# Questions for a binder of the DUF806 family protein from Fructobacillus sp. CRL 2054

Target, the DUF806 family protein: MTALSNLYGLLDGHFDWVDNTYIKAIPDDAPNNSTFIFMRDSTQQLKDFGSNAFRSMQYDLEIQIYYSTESELDYDSVELNLMRFLISNGYVIETVRGRIQDPDTAQDYQTIIVGKTERGI

Starting binder, the first incumbent: DFELIPIDESLTKEEQIELIKYFMKQYPDIGEIKFPDADFDADEDFDFEDFDFSGAVLNAFDKDGDLLLTAVFNGDGKLIAIFVRDEDQ

This is the structural model for those sequences.
């Protein structure tokens, strides 16, 4: 999937506060004393139909930020910086779900849904 | 590029709404205003004061469909971020 791989390429290694970046699945052995971003496809829809040819596809992507159980990050600050970066790269914020704790790992995590319209060239 | 507008945490709901309206007026070519989670498009008569912003995201687009502004609210309905397109590009 080009949309998911493009988002991965954008985020992987970009922020120094992110220890690992994962797509499609979180590894079973991902340490809970690491901060990581996980992303996967959410929904894809055809958009801008109305010309002689279809010209775009809407992609919804799910981004989850898992914080280390030992994190000293300002969660609000790093999340705002992430959202600004995504918007500046052509993504649209659709959902910010609010931080909850994963009961299996005790990590706090935030979920953000973003969309991007991909135009055929 | 987009700029993050600093939000004074002491703003009342009315002041938050006026701040969003102020930034929207910077873009005379606004086309659509969307609340993506609610699957709801605001029109020009939308009553911001009666809307429940808890957990909402508001996106304003120009007439070409390009994003102009994003406003993010937390689960308590408080404005936590405004991102606006930088017109000095």
């Amino acid at each position: 999937m080009t949309a998911l791989s493009n988002l991965y390429g954008l985020l992987d290694g970009h922020f120094d506060w992110v220890d690992n970046t994962y797509i499609k699945a979180i590894p079973d052995d991902a340490p809970n004393n690491s901060t990581f971003i996980f992303m996967r496809d959410s929904t894809q829809q055809l958009k801008d139909f109305g010309s002689n040819a279809f010209r775009s596809m809407q992609y919804d992507l799910e981004i989850q930020i898992y914080y280390s159980t030992e994190s000293e990050l300002d969660y609000d600050s790093v999340e705002l910086n992430l959202m600004r970066f995504l918007i500046s790269n052509g993504y649209v914020i659709e959902t910010v779900r609010g931080r909850i704790q994963d009961p299996d790992t005790a990590q706090d995590y935030q979920t953000i849904i973003v969309g991007k319209t991909e135009r055929g060239i | 590029d987009f700029e993050l507008i600093p939000i004074d945490e002491s703003l009342t709901k009315e002041e938050q709404i006026e701040l969003i309206k102020y930034f929207m007026k910077q873009y005379p070519d606004i086309g659509e205003i969307k609340f993506p989670d609610a699957d709801f498009d605001a029109d020009e008569d939308f009553d911001f004061e009666d809307f429940d912003f808890s957990g909402a995201v508001l996106n304003a687009f120009d007439k070409d469909g390009d994003l102009l502004l994003t406003a993010v609210f937390n689960g308590d309905g408080k404005l936590i971020a405004i991102f606006v397109r930088d017109e000095d590009q």

Every structure and every binding effect described here is a computer prediction; nothing has been measured in a laboratory.

## 1. D39N, V57T, F61Y and F83I

How would the substitutions D39N, V57T and F61Y, on the binder's middle strands, together with F83I on its last strand, change the predicted engagement with the target?

They weaken it greatly, according to the prediction, so the starting design remains the incumbent. F83 lies against target M83, R84 and I87, whereas I83 reaches only I87. V57 sits against target I93, E94 and T95; T57 loses T95, though its side chain gains a hydrogen bond to the backbone of E94. Y61 no longer meets target V92, which F61 does, and binder residue 39 has no steady contact either way. A likely reason is the loss of hydrophobic cover, but the four substitutions cannot be separated.

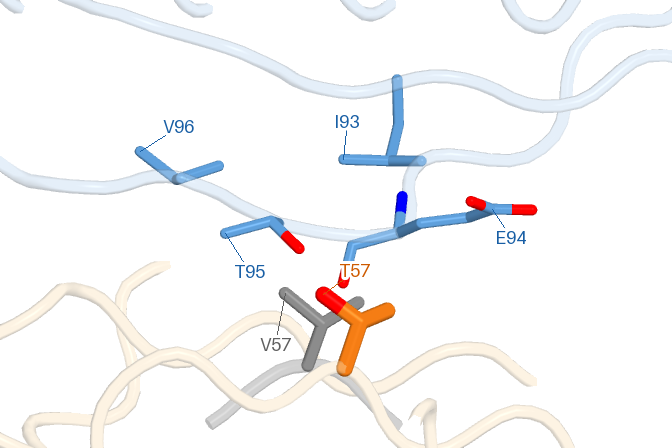
V57T with target residues I93, E94, T95 and V96; the old side chain is gray, the new one orange and the target blue. The close-ups each come from a single predicted structure, whose polar contacts are dashed; the description keeps to bonds found in a majority of the models.

## 2. L4V, D39T, F83M and E87L

Categorise L4V on the first strand, D39T on the third, F83M on the last and E87L in the tail loop: affinity-enhancing, affinity-reducing or affinity-neutral?

Affinity-neutral, by prediction: the variant ranks about level, and the incumbent stays. M83 keeps all three of F83's target neighbors, M83, R84 and I87, plausibly because methionine is also long and hydrophobic. V4 trades target L80 for R84, while binder A81 comes to rest on L80. F2 loses its backbone hydrogen bond to target S88 but still touches that residue. Positions 39 and 87 have no steady target contact before or after.

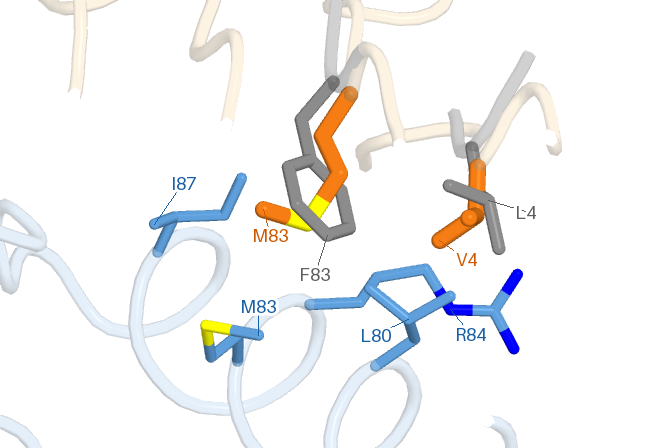
F83M and L4V with target residues L80, M83, R84 and I87.

## 3. D8Y, A38K and I80L

Rate D8Y in a loop, A38K on the third strand and I80L on the last strand as a modification to the binder's predicted binding.

Beneficial, most likely. This variant ranks better and becomes the new incumbent, carrying all three substitutions forward. The contacts do not explain why. Y8 and K38 have no steady target contact, just like D8 and A38, and L80 touches target L80 as lightly as I80 does. Elsewhere, L4 adds target R84 and A81 adds L80, while P36 loses E94 and D37 loses its hydrogen bond and packing with T95. No single substitution can be given the credit.

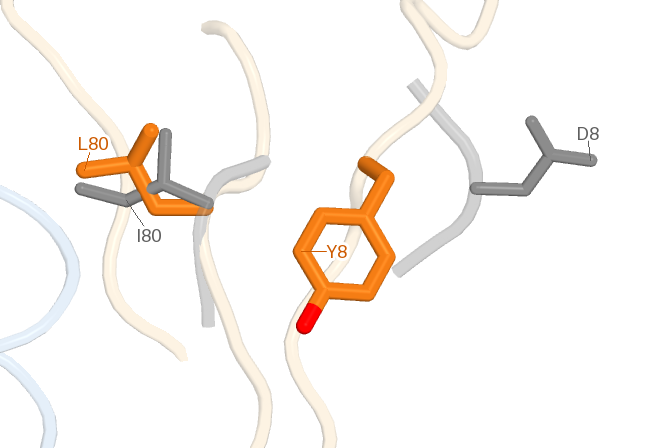
I80L and D8Y, with no target residue close enough to be drawn.

## 4. F2W, F35W and G55N

How would F2W on the first strand, F35W on the second and G55N in a loop change the predicted engagement with the target?

They leave it about unchanged, the model suggests, and the incumbent stays. F2 lies on target I87, with its backbone hydrogen-bonded to R84 and S88. W2 keeps I87 and the R84 bond, and exchanges the S88 bond for side-chain contact with S88. That fits a larger aromatic ring doing much the same job. N55 settles against target R97, where G55 only grazes V96. Residue 35 has no steady target contact in either form, and L4 loses R84.

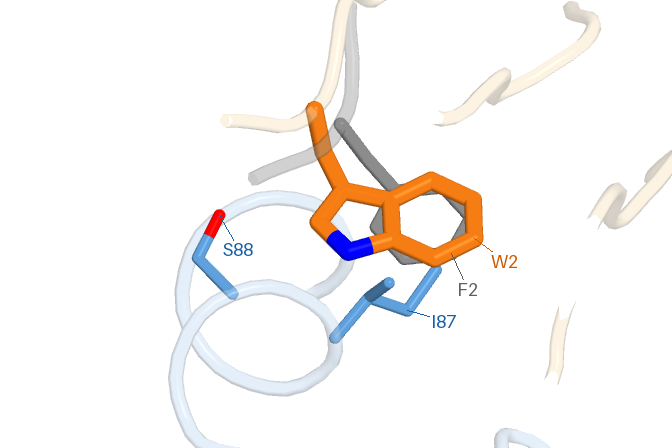
F2W with target residues I87 and S88.

## 5. L4M, K34M and F83G

Categorise L4M on the first strand, K34M on the second and F83G on the last: affinity-enhancing, affinity-reducing or affinity-neutral?

Affinity-reducing, and strongly so in the prediction; the incumbent stays. F83 now covers target L80, M83, R84 and I87, and G83 holds none of them. With no side chain to offer, glycine probably leaves that hydrophobic patch exposed. M4 swaps target L80 for I87 while keeping R84, and residue 34 has no steady target contact in either form. The binder also sits differently: F61 leaves V92, T70 leaves I87, and F2 loses its backbone bond to R84. The share owed to each substitution is unknown.

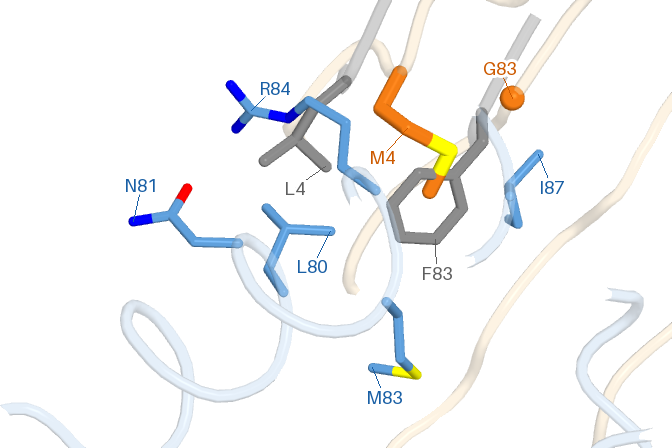
L4M and F83G with target residues L80, N81, M83, R84 and I87.

## 6. F2N, E3W and L4V

Rate F2N, E3W and L4V, three neighbors on the binder's first strand, as a modification to its predicted binding.

Harmful, most likely: the variant ranks worse and the incumbent stays. N2 still touches target I87 and keeps the backbone bond to R84, and its side chain now hydrogen-bonds to S88. V4 loses target L80 but holds R84. W3 has no steady target contact, where E3 has only a slight one with R84. The probable cost is hydrophobic surface, since asparagine is polar and valine is smaller than leucine. L4V also appears in the level variant of question 2, so it need not be damaging by itself.

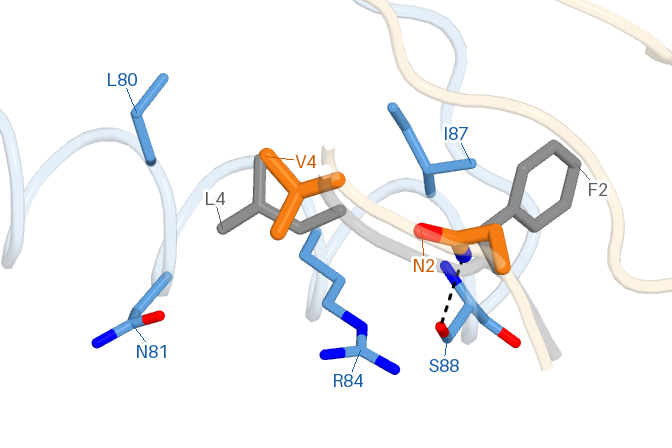
F2N and L4V with target residues L80, N81, R84, I87 and S88.

## 7. D1Q, V57T and F83V

How would D1Q at the binder's start, V57T on its fourth strand and F83V on its last change the predicted engagement with the target?

They weaken it, by the model's estimate, and the incumbent stays. V83 retains only target I87 of the four residues F83 covers, as expected of a much smaller side chain. T57 makes side-chain hydrogen bonds to the backbone of target I93 and E94, but gives up its packing against E94 and T95. Q1 brushes S88 just as D1 does. The new hydrogen bonds evidently do not rescue the variant, though the blame cannot be divided.

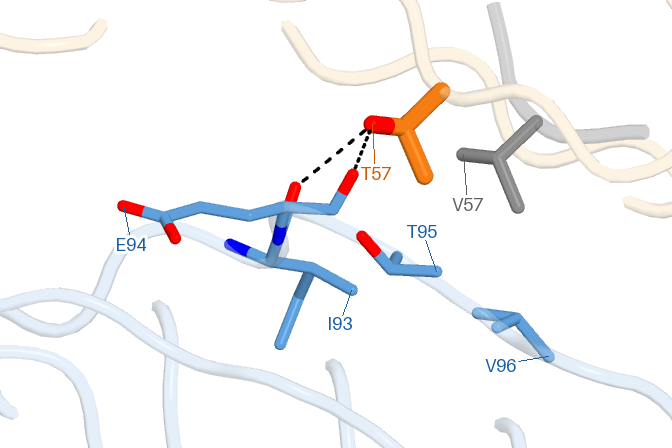
V57T with target residues I93, E94, T95 and V96.

## 8. F2L, K34I, V72E and A81V

Categorise F2L on the first strand, K34I on the second, V72E on the fifth and A81V on the last: affinity-enhancing, affinity-reducing or affinity-neutral?

Affinity-reducing, by a large predicted margin; the incumbent stays. The model cannot place this variant reliably, so its new contacts are unknown. In the incumbent, F2 lies on target I87, V72 lightly meets M83 and V96, and A81 rests on L80, while K34 has no steady target contact. A charged glutamate among such hydrophobic neighbors is a plausible problem, but four changes arrive together.

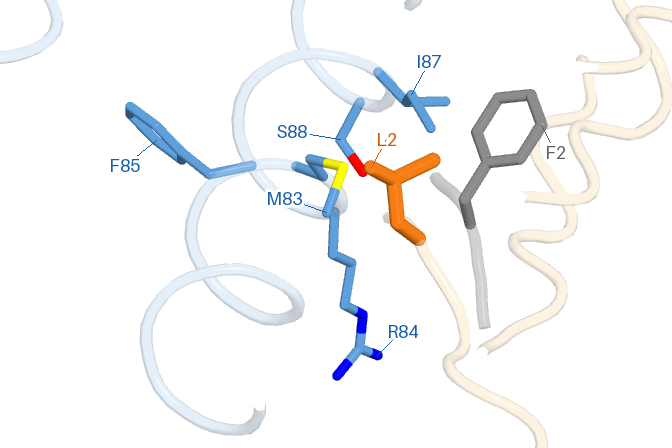
F2L, laid onto the earlier design's pose, with target residues M83, R84, F85, I87 and S88.

## 9. E3R, F61M and F83P

Rate E3R on the first strand, F61M on the fourth and F83P on the last as a modification to the binder's predicted binding.

Harmful, most likely, and by a wide margin; the incumbent stays. No dependable placement emerges for the variant, so only the old contacts can be read. F83 covers target L80, M83, R84 and I87, F61 lies on V92, and E3 lightly meets R84. E3R puts a positive charge where target R84 is already positive, and proline fits poorly within a strand. Either could contribute, and neither is isolated.

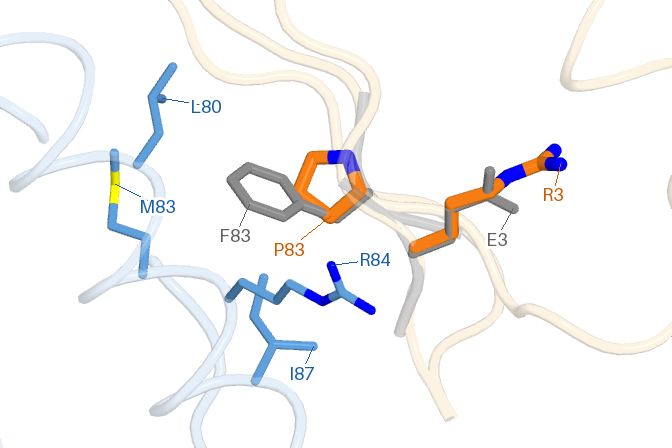
F83P and E3R with target residues L80, M83, R84 and I87.

## 10. F2L, E3D, K34P and A81P

How would F2L and E3D on the first strand, K34P on the second and A81P on the last change the predicted engagement with the target?

They weaken it severely, the prediction says, and the incumbent stays. Again the variant has no trustworthy placement. What is at stake is F2's contact with target I87, its backbone bonds to R84 and S88, and A81's contact with L80; K34 has no steady target contact to lose. Two prolines within strands probably disturb the binder's own fold, though F2L may also matter.

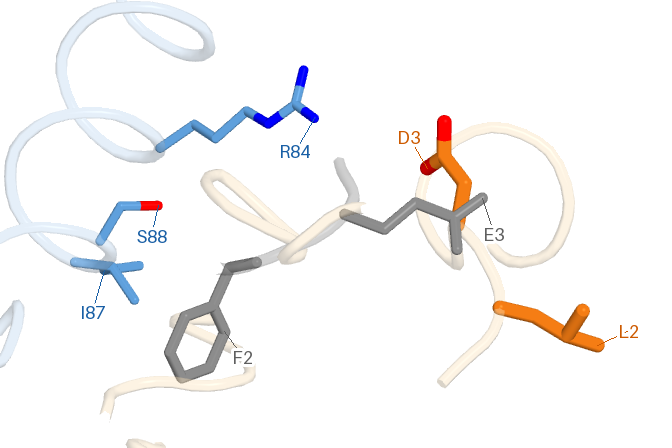
F2L and E3D, laid onto the earlier design's pose, with target residues R84, I87 and S88.

## 11. Q26K, K34R, F83M and R85N

Categorise Q26K on the helix, K34R on the second strand, and F83M and R85N on the last: affinity-enhancing, affinity-reducing or affinity-neutral?

Affinity-neutral, as far as the model can tell; the incumbent stays. M83 keeps every target neighbor of F83: L80, M83, R84 and I87. This matches question 2 and suggests that a long, flexible hydrophobic side chain can stand in for the aromatic ring. The other three positions have no steady target contact before or after. The binder does settle somewhat differently, with V57 leaving E94 and T70 leaving I87.

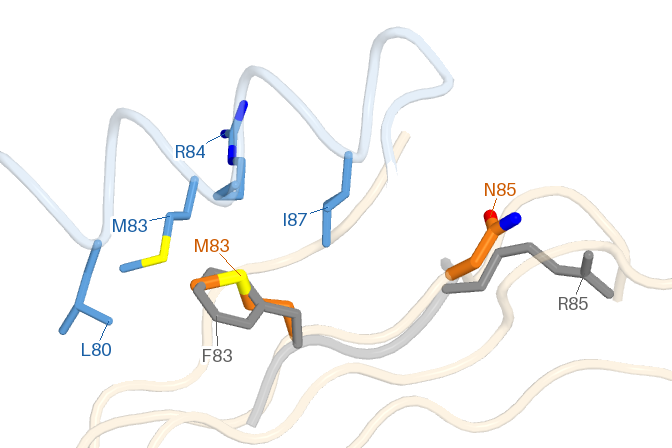
F83M and R85N with target residues L80, M83, R84 and I87.

## 12. V72A, L80I and F83A

Rate V72A on the fifth strand, with L80I and F83A on the last, as a modification to the binder's predicted binding.

Harmful, most likely, and heavily so; the incumbent stays. The variant's placement is too uncertain to read. F83 has the most to lose, with target L80, M83, R84 and I87 around it, while V72 and L80 make only light contacts. Alanine is far smaller than phenylalanine, so lost hydrophobic cover is the likeliest reason, with the other two changes as possible contributors.

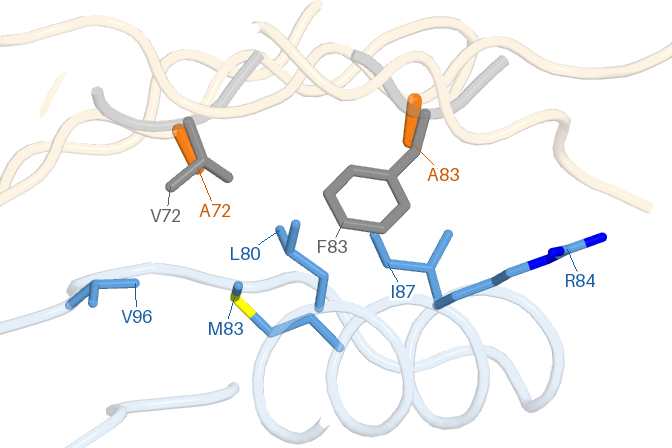
F83A and V72A with target residues L80, M83, R84, I87 and V96.

## 13. L4Q, E32D, G55R and F83D

How would L4Q on the first strand, E32D on the second, G55R in a loop and F83D on the last strand change the predicted engagement with the target?

They weaken it badly, in the model's view, and the incumbent stays. No reliable placement is available. L4 rests on target L80 and R84, and F83 on L80, M83, R84 and I87. Swapping these greasy side chains for a polar and a charged one probably suits the hydrophobic residues there poorly. G55 only skims V96 and E32 has no steady target contact, but their effects are not isolated.

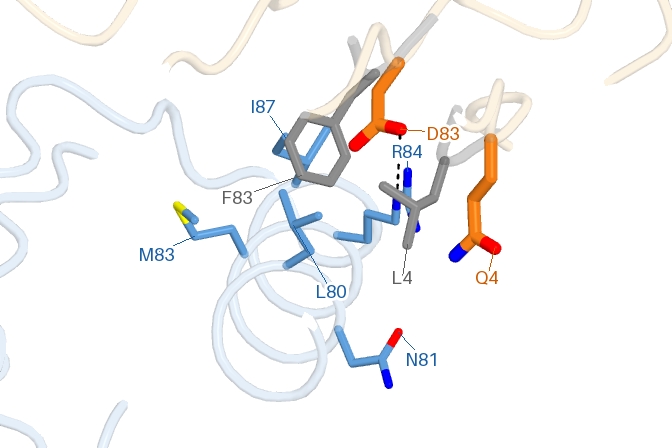
F83D and L4Q with target residues L80, N81, M83, R84 and I87.

## 14. F2Y, L4Y, V57A and L80E

Categorise F2Y and L4Y on the first strand, V57A on the fourth and L80E on the last: affinity-enhancing, affinity-reducing or affinity-neutral?

Affinity-neutral, by prediction, and the incumbent stays. Y2 keeps target I87 and adds side-chain contact with S88, but loses both backbone bonds. Y4 keeps L80 and R84 and adds a hydrogen bond to N81. A57 loses T95 and gains a backbone-to-backbone bond with E94. E80 brings a negative charge near target D76, which should be unfavorable, and A81 leaves L80. Gains and losses may offset one another as the binder resettles.

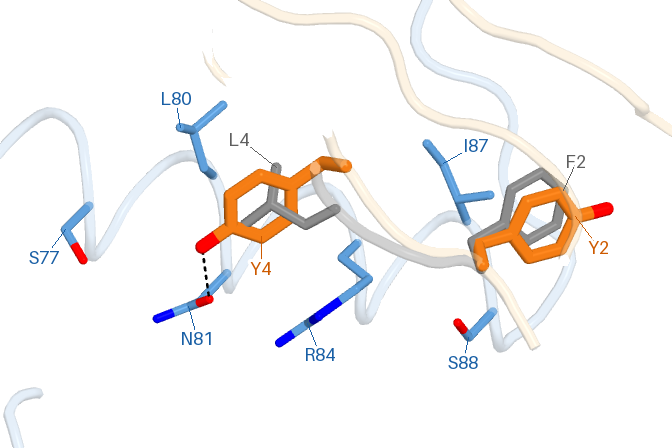
L4Y and F2Y with target residues S77, L80, N81, R84, I87 and S88.

## 15. K34R, L67M and A81V

Rate K34R on the second strand, L67M in a loop and A81V on the last strand as a modification to the binder's predicted binding.

Harmful, most likely, and the incumbent stays. The contacts do not explain this. V81 still rests on target L80, M67 gains V92 in place of light touches on I87 and Y91, and F2, P36 and V72 gain S88, E94 and V96. R34 does come near target K47, a like charge, but K34 is already positive.

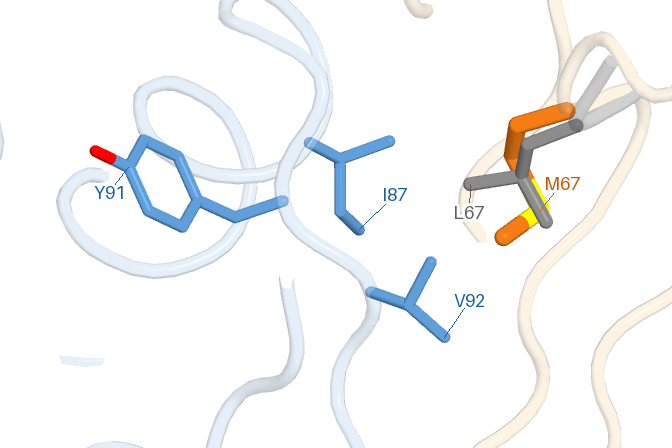
L67M with target residues I87, Y91 and V92.

## 16. E3Y, K34Y and T70L

How would E3Y on the first strand, K34Y on the second and T70L on the fifth change the predicted engagement with the target?

They weaken it, the model indicates, and the incumbent stays. L70 keeps target I87 and adds I93, and Y34 reaches target R55, yet other contacts go. F2 loses its backbone bond to R84, N59 loses its side-chain bond to the backbone of I93, and F61 leaves V92. Those losses plausibly outweigh the added surface. Y3 has no steady target contact.

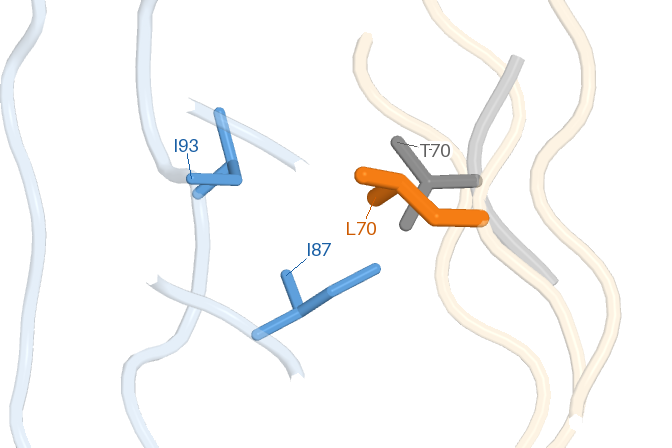
T70L with target residues I87 and I93.

## 17. D1N, F2W, P36G and G55N

Categorise D1N at the binder's start, F2W on the first strand, and P36G and G55N in loops: affinity-enhancing, affinity-reducing or affinity-neutral?

Affinity-enhancing, by prediction. The variant ranks better and becomes the new incumbent, with all four substitutions carried forward. W2 lies on target I87 and S88 and keeps the backbone bond to R84, while N55 rests against R97. N1 loses D1's slight touch on S88, residue 36 has no steady target contact either way, and L4 loses R84. F2W and G55N make these same contacts in question 4, where they come with F35W and rank level, so the contacts do not explain the gain.

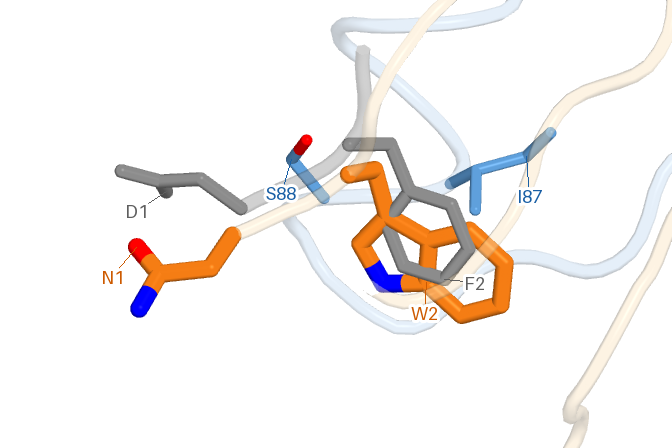
F2W and D1N with target residues I87 and S88.

## Which design ends up best, and what does this target want?

The best design overall by prediction is this last incumbent, which joins D8Y, A38K and I80L to D1N, F2W, P36G and G55N.

Final binder: NWELIPIYESLTKEEQIELIKYFMKQYPDIGEIKFGDKDFDADEDFDFEDFDFSNAVLNAFDKDGDLLLTAVFNGDGKLLAIFVRDEDQ

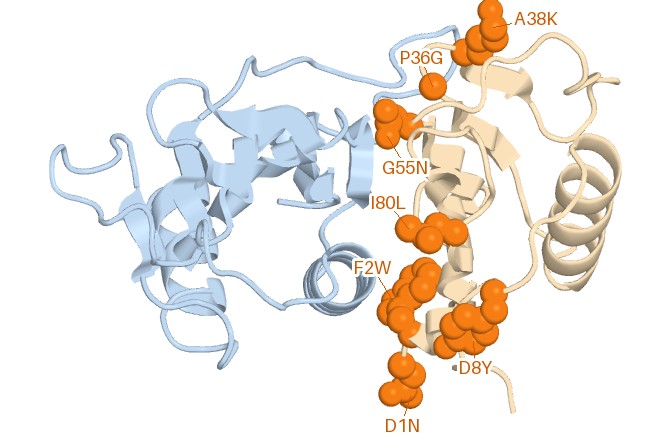
The whole final complex, with the target pale blue, the binder pale orange and the side chains that differ from the start as orange spheres.

The predictions favor a hydrophobic face against the target's helix residues L80, M83, R84 and I87. Binder position 83 is the clearest case: F works, M holds level twice, and I, V, G, A, P and D all appear in losing variants, though always with other changes. Position 2 favors a broad aromatic: F and W serve well and Y sits in a level variant, while N and L occur only in losing ones. Position 4 suits L; Y and V are tolerated in some company, and M and Q appear only alongside damaging changes at 83.

Along the target's strand, from V92 to V96, the predictions favor keeping V57, N59 and F61. T57 appears only in losing variants, despite its hydrogen bonds, but A57 occurs in a level one. N59 is never varied; its side-chain bond to the backbone of I93 looks worth keeping. T70 and A81 are small residues in close quarters, and the larger replacements tried there rank worse, again in company. In the final model, D64 and D66 engage target R119, D66 through a salt bridge between opposite charges, but neither is tested by substitution.

What to avoid, then, is shrinking or charging position 83, placing proline within the strands, and assuming that an added contact means better predicted binding. Both improvements include changes away from the interface, and their cause remains open.